Side-chain substitutions in a minibinder against a RelE/ParE family toxin

The target is a type II toxin-antitoxin system RelE/ParE family toxin from a Verrucomicrobiota bacterium.

Target sequence: MVVGGSRPTCDSAHRSGFGTSACAHPIHCVVNVRKTDAFLADVQRQFEWYAIHAGWDVAEHYLAAVEAACQLLGRHPQLGPRGGFVHPRLREWRSFVVFRPFKKHMVFYEVTGDDVVMRRAMHGHRDLPRRLLEPPGTP

Starting binder sequence: MKKKKEELEEKYKEYKEQFKSLGEVFEEFDEENVEDQIKLMLKSSGMSPKQFKELADLIIDTLEKKGPGEQMKEFAEELKKVLDKVVKKMEKQ

Predicted starting complex, target first:
Amino acid sequence: MVVGGSRPTCDSAHRSGFGTSACAHPIHCVVNVRKTDAFLADVQRQFEWYAIHAGWDVAEHYLAAVEAACQLLGRHPQLGPRGGFVHPRLREWRSFVVFRPFKKHMVFYEVTGDDVVMRRAMHGHRDLPRRLLEPPGTP
Amino acid sequence: MKKKKEELEEKYKEYKEQFKSLGEVFEEFDEENVEDQIKLMLKSSGMSPKQFKELADLIIDTLEKKGPGEQMKEFAEELKKVLDKVVKKMEKQ
Repeated sequence: MVVGGSRPTCDSAHRSGFGTSACAHPIHCVVNVRKTDAFLADVQRQFEWYAIHAGWDVAEHYLAAVEAACQLLGRHPQLGPRGGFVHPRLREWRSFVVFRPFKKHMVFYEVTGDDVVMRRAMHGHRDLPRRLLEPPGTP
Repeated sequence: MKKKKEELEEKYKEYKEQFKSLGEVFEEFDEENVEDQIKLMLKSSGMSPKQFKELADLIIDTLEKKGPGEQMKEFAEELKKVLDKVVKKMEKQ
């Protein structure tokens, strides 16, 4: 399933179900997971790369691993460390390593009020501050 | 001196929440996933592996003593084993 193409253009398709954090029993775990257009574009691009170069099964596994990470972060927003970035826009961004075998993939997010906002998804660690600030789809 | 103490206190508070969360989700992760997250925490900290281990051990001990029941003891033991493994790997690199 292609992330960008499979998502209805409305925000409501699976909105209530995927985080399930609103249904978590401890009250302090009520957190909505929102995904920015940049995050979705990052994930779409990586999904397509895997589909072409590693096969459809790997691409679907990557998407499932990313979704599992998003759901986990919705239940435990403080799990990812703040990335130590000096740039003002990135200072409060947290990072999280995607589940294996995708250990070179990271997701970047913020905790804003009652939301976990997924900002970017990246492969590799080189030049992260620059890459995080660039628009999605830039080579 | 005073600024350095304040920075350490801020790091302590932040990592305490992260280790608490790791303990709560430890059974949902396999050991390798926990290793990956601890390595990320160490790299993000700006601390040497030795300094990070000293701070993390203190935090895990604190969580073990103040946490609810025997399950926190079990998590603290496992977290320390994984932490030690990660720190030793990072010192070799």

All structures and binding effects here are model predictions, and experiments might show otherwise.

The first mutant is Glu14Arg/Glu24Leu/Asn33Glu/Met41Glu, and the predicted verdict is a greatly impaired binder. In the starting design, which serves as the baseline, Glu14 forms a salt bridge with target Arg82, Glu24 lies against target His76, Asn33 hydrogen-bonds to the backbone of target Arg100, and Met41 rests on target Pro81. The mutant has no reliable bound structure. Placing like charges together and making a nonpolar contact acidic could both hurt, but their effects cannot be separated.

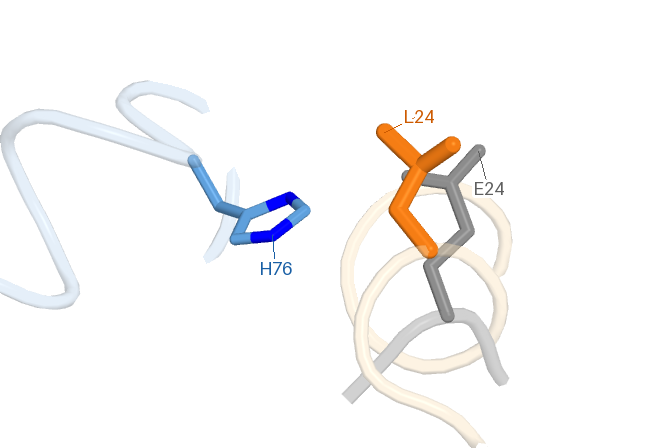
Glu24Leu, overlaid on the baseline pose, beside target His76, with the old side chain gray, the new one orange and the target blue. These views use one predicted model apiece and draw its polar contacts as dashes; the text follows the consensus of the predictions, so the two can differ.

What Glu10Arg/Glu14Ser/Asn33His/Asp36Asn does is sharply reduce predicted binding. Binder positions 10 and 14 lose their salt bridges to target Arg82, and position 36 loses its bridge to target Arg100. His33 reaches target Phe96 and Val97, and new ion pairs form elsewhere, but these apparently do not compensate for removing acids that face the target's arginines.

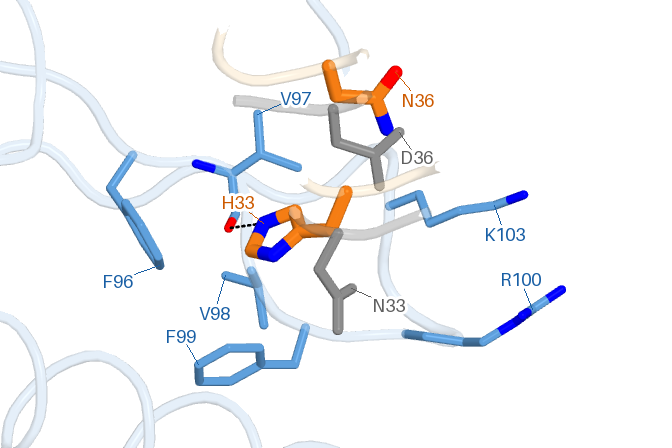
Asn33His and Asp36Asn with target Phe96, Val97, Phe99, Arg100 and Lys103.

The Glu14Ile/Asp36Leu/Gln37Met/Ser44Ile combination severely compromises predicted affinity. No dependable pose remains. The nonpolar replacements cannot reproduce the salt bridges to target Arg82 and Arg100, and methionine is a poor stand-in for binder Gln37, which hydrogen-bonds to the backbone of target Val97. The added bulk at position 44 may also contribute.

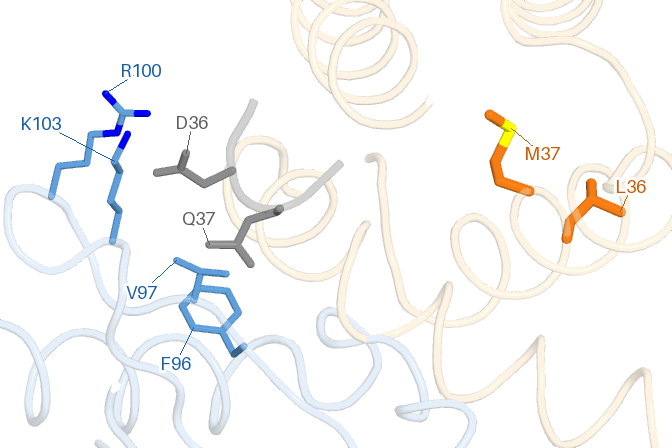
Gln37Met and Asp36Leu, overlaid on the baseline pose, with target Phe96, Val97, Arg100 and Lys103.

The computed effect of Ser44Val alone is strongly unfavorable for binding. Ser44, in the binder's second helix, sits against Pro81 in a target loop, and with valine the model finds no convincing complex. A side chain branched at the beta carbon may be too wide for this spot, or the hydroxyl may matter in a way the contacts do not show.

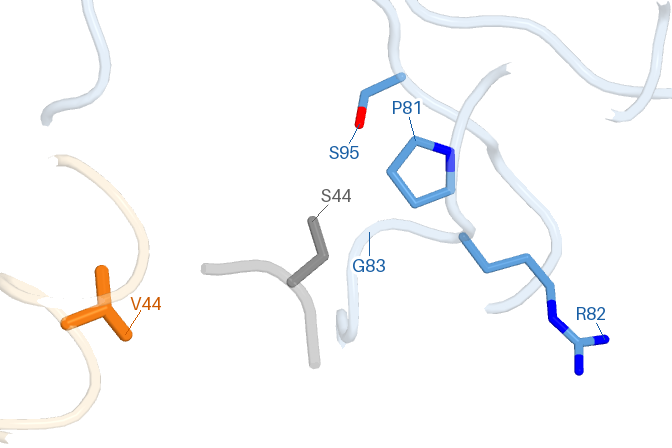
Ser44Val, overlaid on the baseline pose, with target Pro81, Arg82, Gly83 and Ser95.

With Phe29Leu/Gln37Asn applied, binding is predicted to be reduced. Phe29, in the loop between the binder's first two helices, spans target Leu72, Phe96 and Phe99, whereas leucine reaches only Phe99. Asn37 preserves the glutamine's contacts, although binder Asn33 loses its bond to the backbone of target Arg100. Thinner coverage of the hydrophobic patch is a plausible cause, but neither substitution is tested alone.

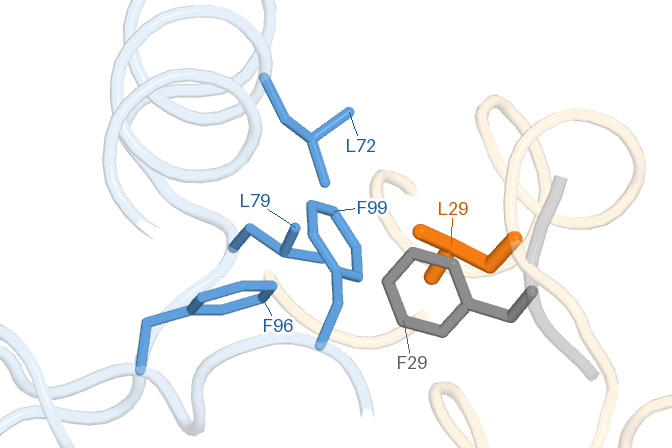
Phe29Leu with target Leu72, Leu79, Phe96 and Phe99.

Applied to the baseline, Glu10Gln/Phe29Ala/Gln37Met/Leu40Ile strongly disfavors modelled binding. The binder cannot be placed with confidence. The substitutions remove a charge facing target Arg82, the ring over the hydrophobic patch and the amide facing target Val97. They also reshape binder Leu40, which lies across target Pro81 and the strand from Ser95 to Val97.

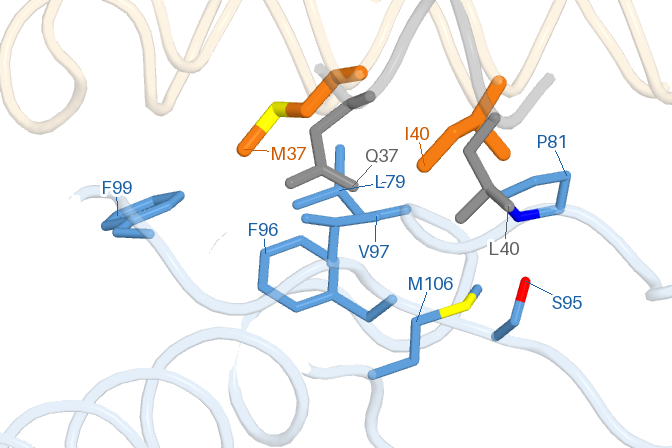
Leu40Ile and Gln37Met with target Pro81, Ser95, Phe96, Val97 and Phe99.

For Leu40Tyr, the predicted verdict is an impaired binder. Tyrosine keeps most of the leucine's partners, adds a hydrogen bond to target Ser95 and reaches target Met106, but gives up target Phe96. The long ring may fit awkwardly against the strand, and a new hydrogen bond is evidently no guarantee of improvement.

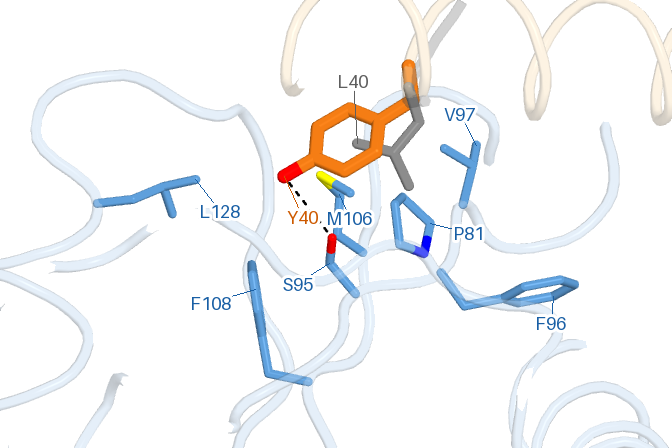
Leu40Tyr with target Pro81, Ser95, Phe96, Val97 and Met106.

What Val25Ala does is boost predicted binding. Val25, in the binder's first helix, touches target Leu72 and His76, and alanine retains only His76. Binder Glu24 eases away from that histidine, but binder Glu28 now meets target Leu72 and binder Phe29 gains target Leu79. The smaller side chain probably lets its neighbors settle onto the surface, and alanine also suits a helix better than valine does. This mutant becomes the baseline.

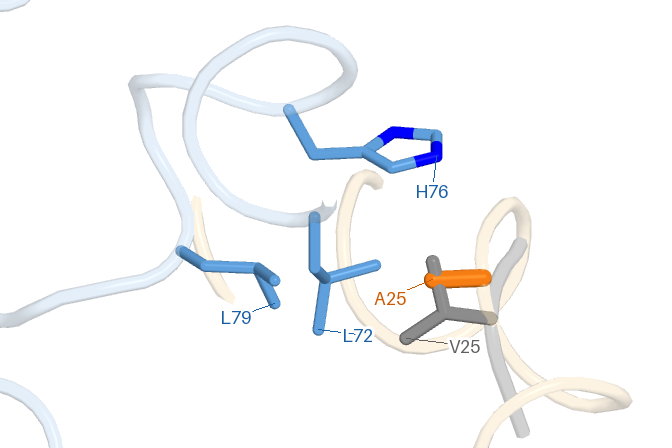
Val25Ala with target Leu72, His76 and Leu79.

The Ser44Val substitution, now on the Ala25 background, severely compromises predicted affinity. Once again, replacing the serine beside target Pro81 leaves no credible pose. The repeat suggests a local intolerance of valine that the improvement at position 25 does not relieve.

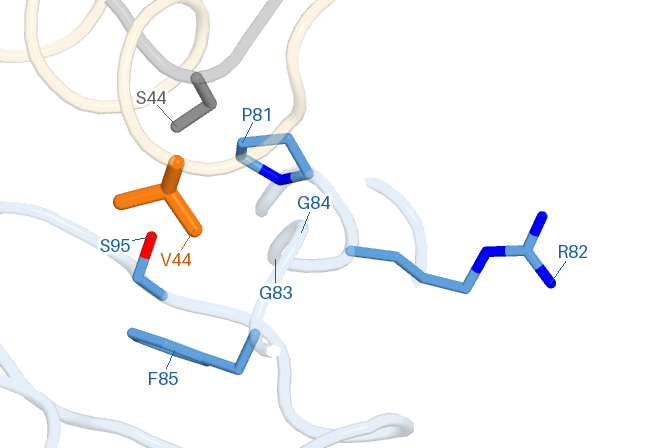
Ser44Val with target Pro81, Arg82, Gly83 and Ser95.

The computed effect of Glu14Asn/Phe29Met is favorable for binding. In the baseline, binder Glu14 hydrogen-bonds to the backbone of target Arg82, and asparagine keeps a hydrogen bond to that residue, so a charge appears dispensable here. Met29 holds target Leu72 but covers less of the patch than phenylalanine did. The contacts do not explain the gain, and neither substitution can claim it alone. Both are carried into the baseline.

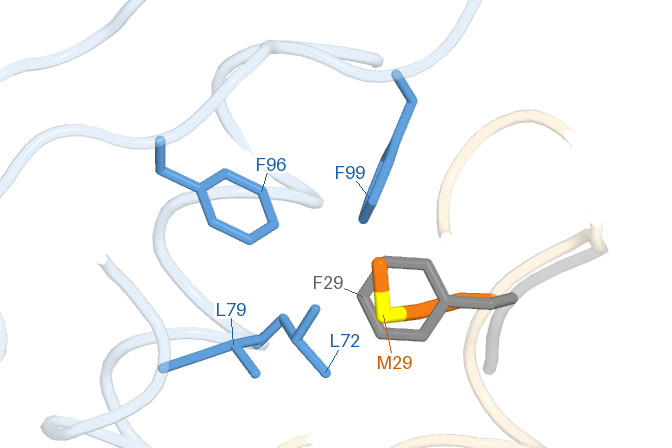
Phe29Met with target Leu72, Leu79, Phe96 and Phe99.

With Lys43Arg applied, predicted binding is essentially maintained. Binder Lys43 has no persistent partner on the target, and arginine only grazes target His125. Exchanging positive charges at the rim seems to matter little, and the baseline keeps its lysine.

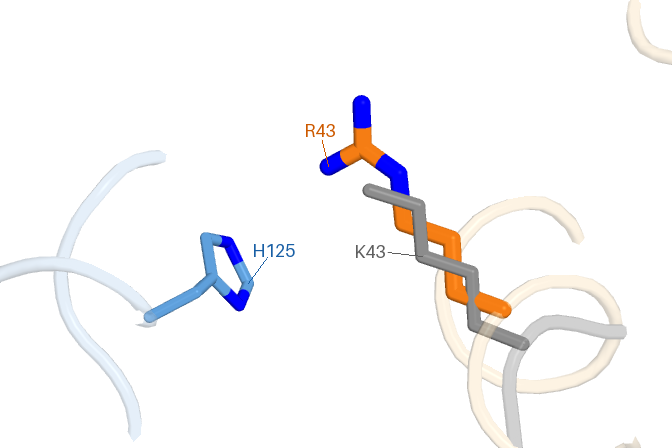
Lys43Arg beside target His125.

Applied to the baseline, Gln18Phe/Glu24Gln/Ala25Gly/Asp36Asn strongly disfavors modelled binding. No trustworthy complex emerges. Phenylalanine adds bulk where binder Gln18 meets target Pro81, glycine removes the methyl group facing target His76 and may loosen the helix, and Asn36 cannot form a salt bridge with target Arg100. Glu24 had little contact to lose.

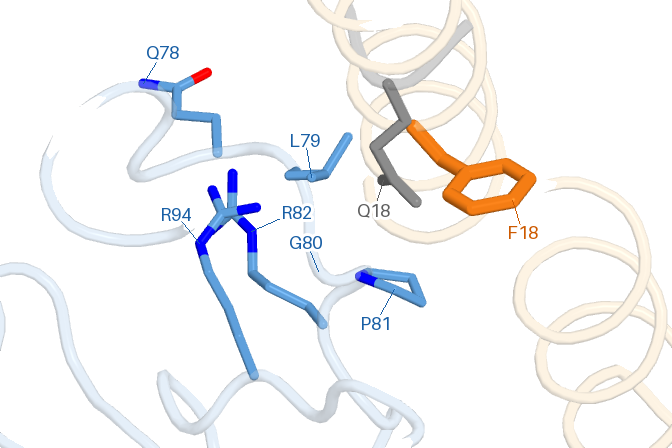
Gln18Phe with target Gln78, Leu79, Gly80, Pro81 and Arg82.

For Glu17Phe/Gln18Trp/Ser21Tyr/Leu22Trp, the predicted verdict is a greatly impaired binder. Phe17 and Trp18 lie against target Gln78 and Pro81, respectively, but positions 21 and 22 lose their close packing on target Leu79. Binder Asn14 also loses its hydrogen bond to target Arg82. The aromatic rings seem too large to let the first helix sit snugly along this loop.

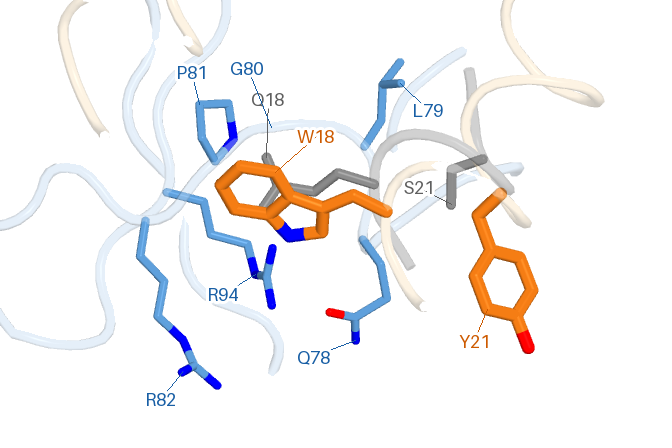
Gln18Trp and Ser21Tyr with target Gln78, Leu79, Pro81 and Arg82.

What Gln18Arg/Leu22Phe/Asn33Val/Leu40Ala does is sharply reduce predicted binding. Arg18 hydrogen-bonds to the backbone of target Leu79, and Phe22 still packs against that leucine. However, Val33 cannot bond to the backbone of target Arg100, and Ala40 only brushes target Val97, vacating the broad surface that leucine covered. The binder shifts, and its Ser44 leaves target Pro81. Losses along the second helix probably outweigh gains along the first.

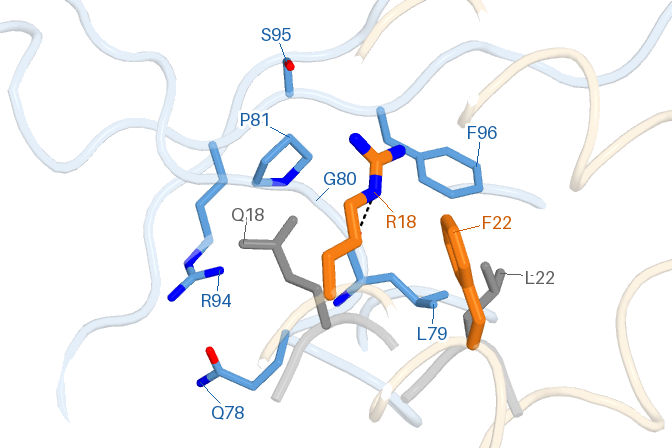
Gln18Arg and Leu22Phe with target Gln78, Leu79, Gly80 and Pro81.

The Gln18Gly/Leu22Phe/Glu32Ala/Asp36Leu combination severely compromises predicted affinity. Ala32 and Leu36 still touch the target, but neither can form the salt bridge to target Arg100 that each acid made, and binder Asn33 loses its backbone bond there too. Phe22 stays on target Leu79, while Gly18 gives up target Pro81. Nonpolar contact appears to be a poor exchange for the polar network around Arg100.

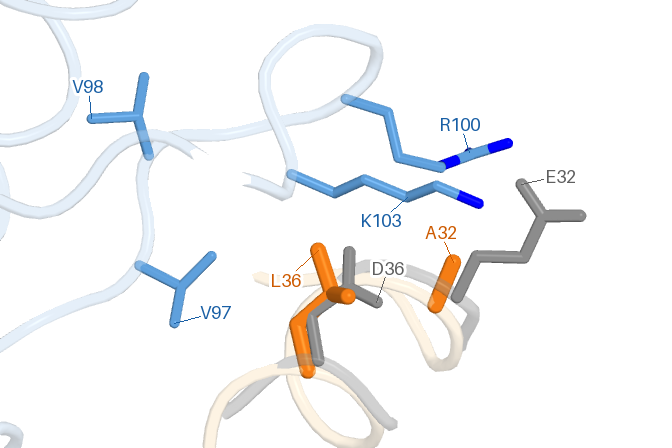
Asp36Leu and Glu32Ala, with the old binder overlaid on the new pose, beside target Val97, Arg100 and Lys103.

The computed effect of Ser21Tyr/Ala25Arg is strongly unfavorable for binding. The original small residues sit directly against target Leu79 and His76, and the mutant has no well-defined pose. Crowding is a likely cause, consistent with the benefit of trimming position 25. The new arginine also brings positive charge near target Arg75.

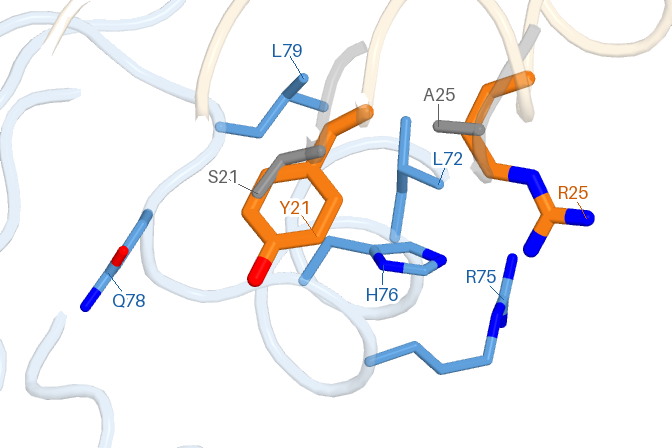
Ser21Tyr and Ala25Arg with target Leu72, Arg75, His76, Gln78 and Leu79.

With Asn33Asp applied, predicted binding is about the same. Aspartate has nearly the shape of asparagine, and it preserves both the packing on target Phe99 and the hydrogen bond to the backbone of target Arg100. A short hydrogen-bond acceptor seems to suffice, charged or not. The baseline retains Asn33.

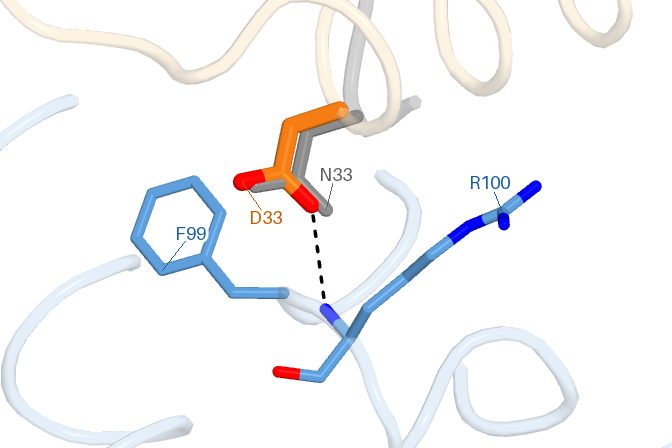
Asn33Asp with target Phe99 and Arg100.

Applied to the baseline, Met1Asn/Gln18Ser/Ser21Ala/Leu40His favors modelled binding. Position 1 stays clear of the target. Ser18 trades packing on target Pro81 for hydrogen bonds to the backbone of target Gln78 and Leu79, and Ala21 rests on both residues. Binder Asn14 now packs against target Pro81 and Arg82 and bonds to the arginine's backbone. His40 covers less surface than leucine but hydrogen-bonds to target Ser95, while binder Ser44 moves off Pro81.

Tyrosine at position 40 also bonded to Ser95 and fared worse, so the bond alone is an unlikely explanation. The smaller ring or a closer fit of the first helix may be responsible. All four substitutions enter the baseline together.

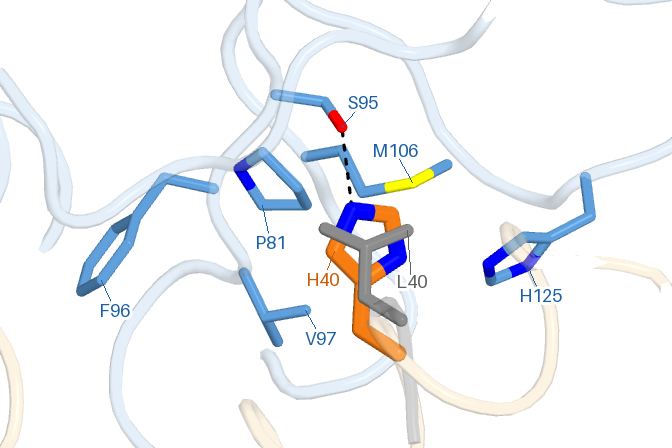
Leu40His with target Pro81, Ser95, Phe96, Val97 and Met106.

For Tyr15Phe/Lys43Arg, the predicted verdict is an impaired binder. Tyr15 rests on target Pro81, whereas phenylalanine makes no lasting contact, and Arg43 loses the lysine's light touch on target His125. Binder Ser18 also loses its bond to target Leu79 and binder Met29 leaves target Phe96, though binder Glu10 regains target Arg82. Since Lys43Arg was neutral earlier, the missing hydroxyl is the likelier cause, although the background has changed. The baseline stands.

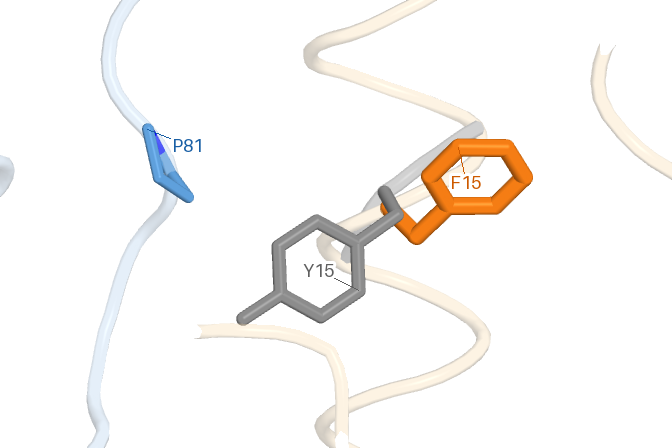
Tyr15Phe beside target Pro81.

The best design overall carries Met1Asn/Glu14Asn/Gln18Ser/Ser21Ala/Val25Ala/Phe29Met/Leu40His. It is predicted to bind far better than the starting design, with a confidently modelled interface.

Final binder sequence: NKKKKEELEEKYKNYKESFKALGEAFEEMDEENVEDQIKHMLKSSGMSPKQFKELADLIIDTLEKKGPGEQMKEFAEELKKVLDKVVKKMEKQ

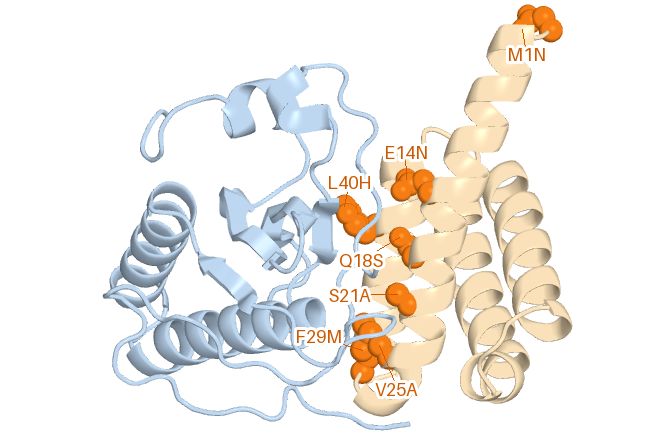
The whole final complex, with the target pale blue, the binder pale orange and the side chains that differ from the start as orange spheres.

Along the target's loop from His76 to Arg82, the predictions favor a first helix with compact side chains: alanine at binder positions 21 and 25, and serine at 18 and asparagine at 14 to engage the loop's backbone. Binder Leu22 covers target Leu79, while Tyr15 and Met41 meet target Pro81. Position 29 is best served by a sizeable hydrophobic residue that reaches target Leu72, as methionine does.

On the second helix, the predictions favor a short acceptor at 33 and an amide at 37 for the backbone of target Arg100 and Val97, and histidine or leucine at 40 against the target's strand. Acids complement the target's arginines, with binder Glu32 and Asp36 facing Arg100, Glu28 facing Arg75, and Glu17 facing Arg82 and Arg94. The choices to avoid are valine at 44, tyrosine at 40 and, on the evidence of combined substitutions, bulky residues at 18, 21 and 25 or loss of the acids around target Arg100.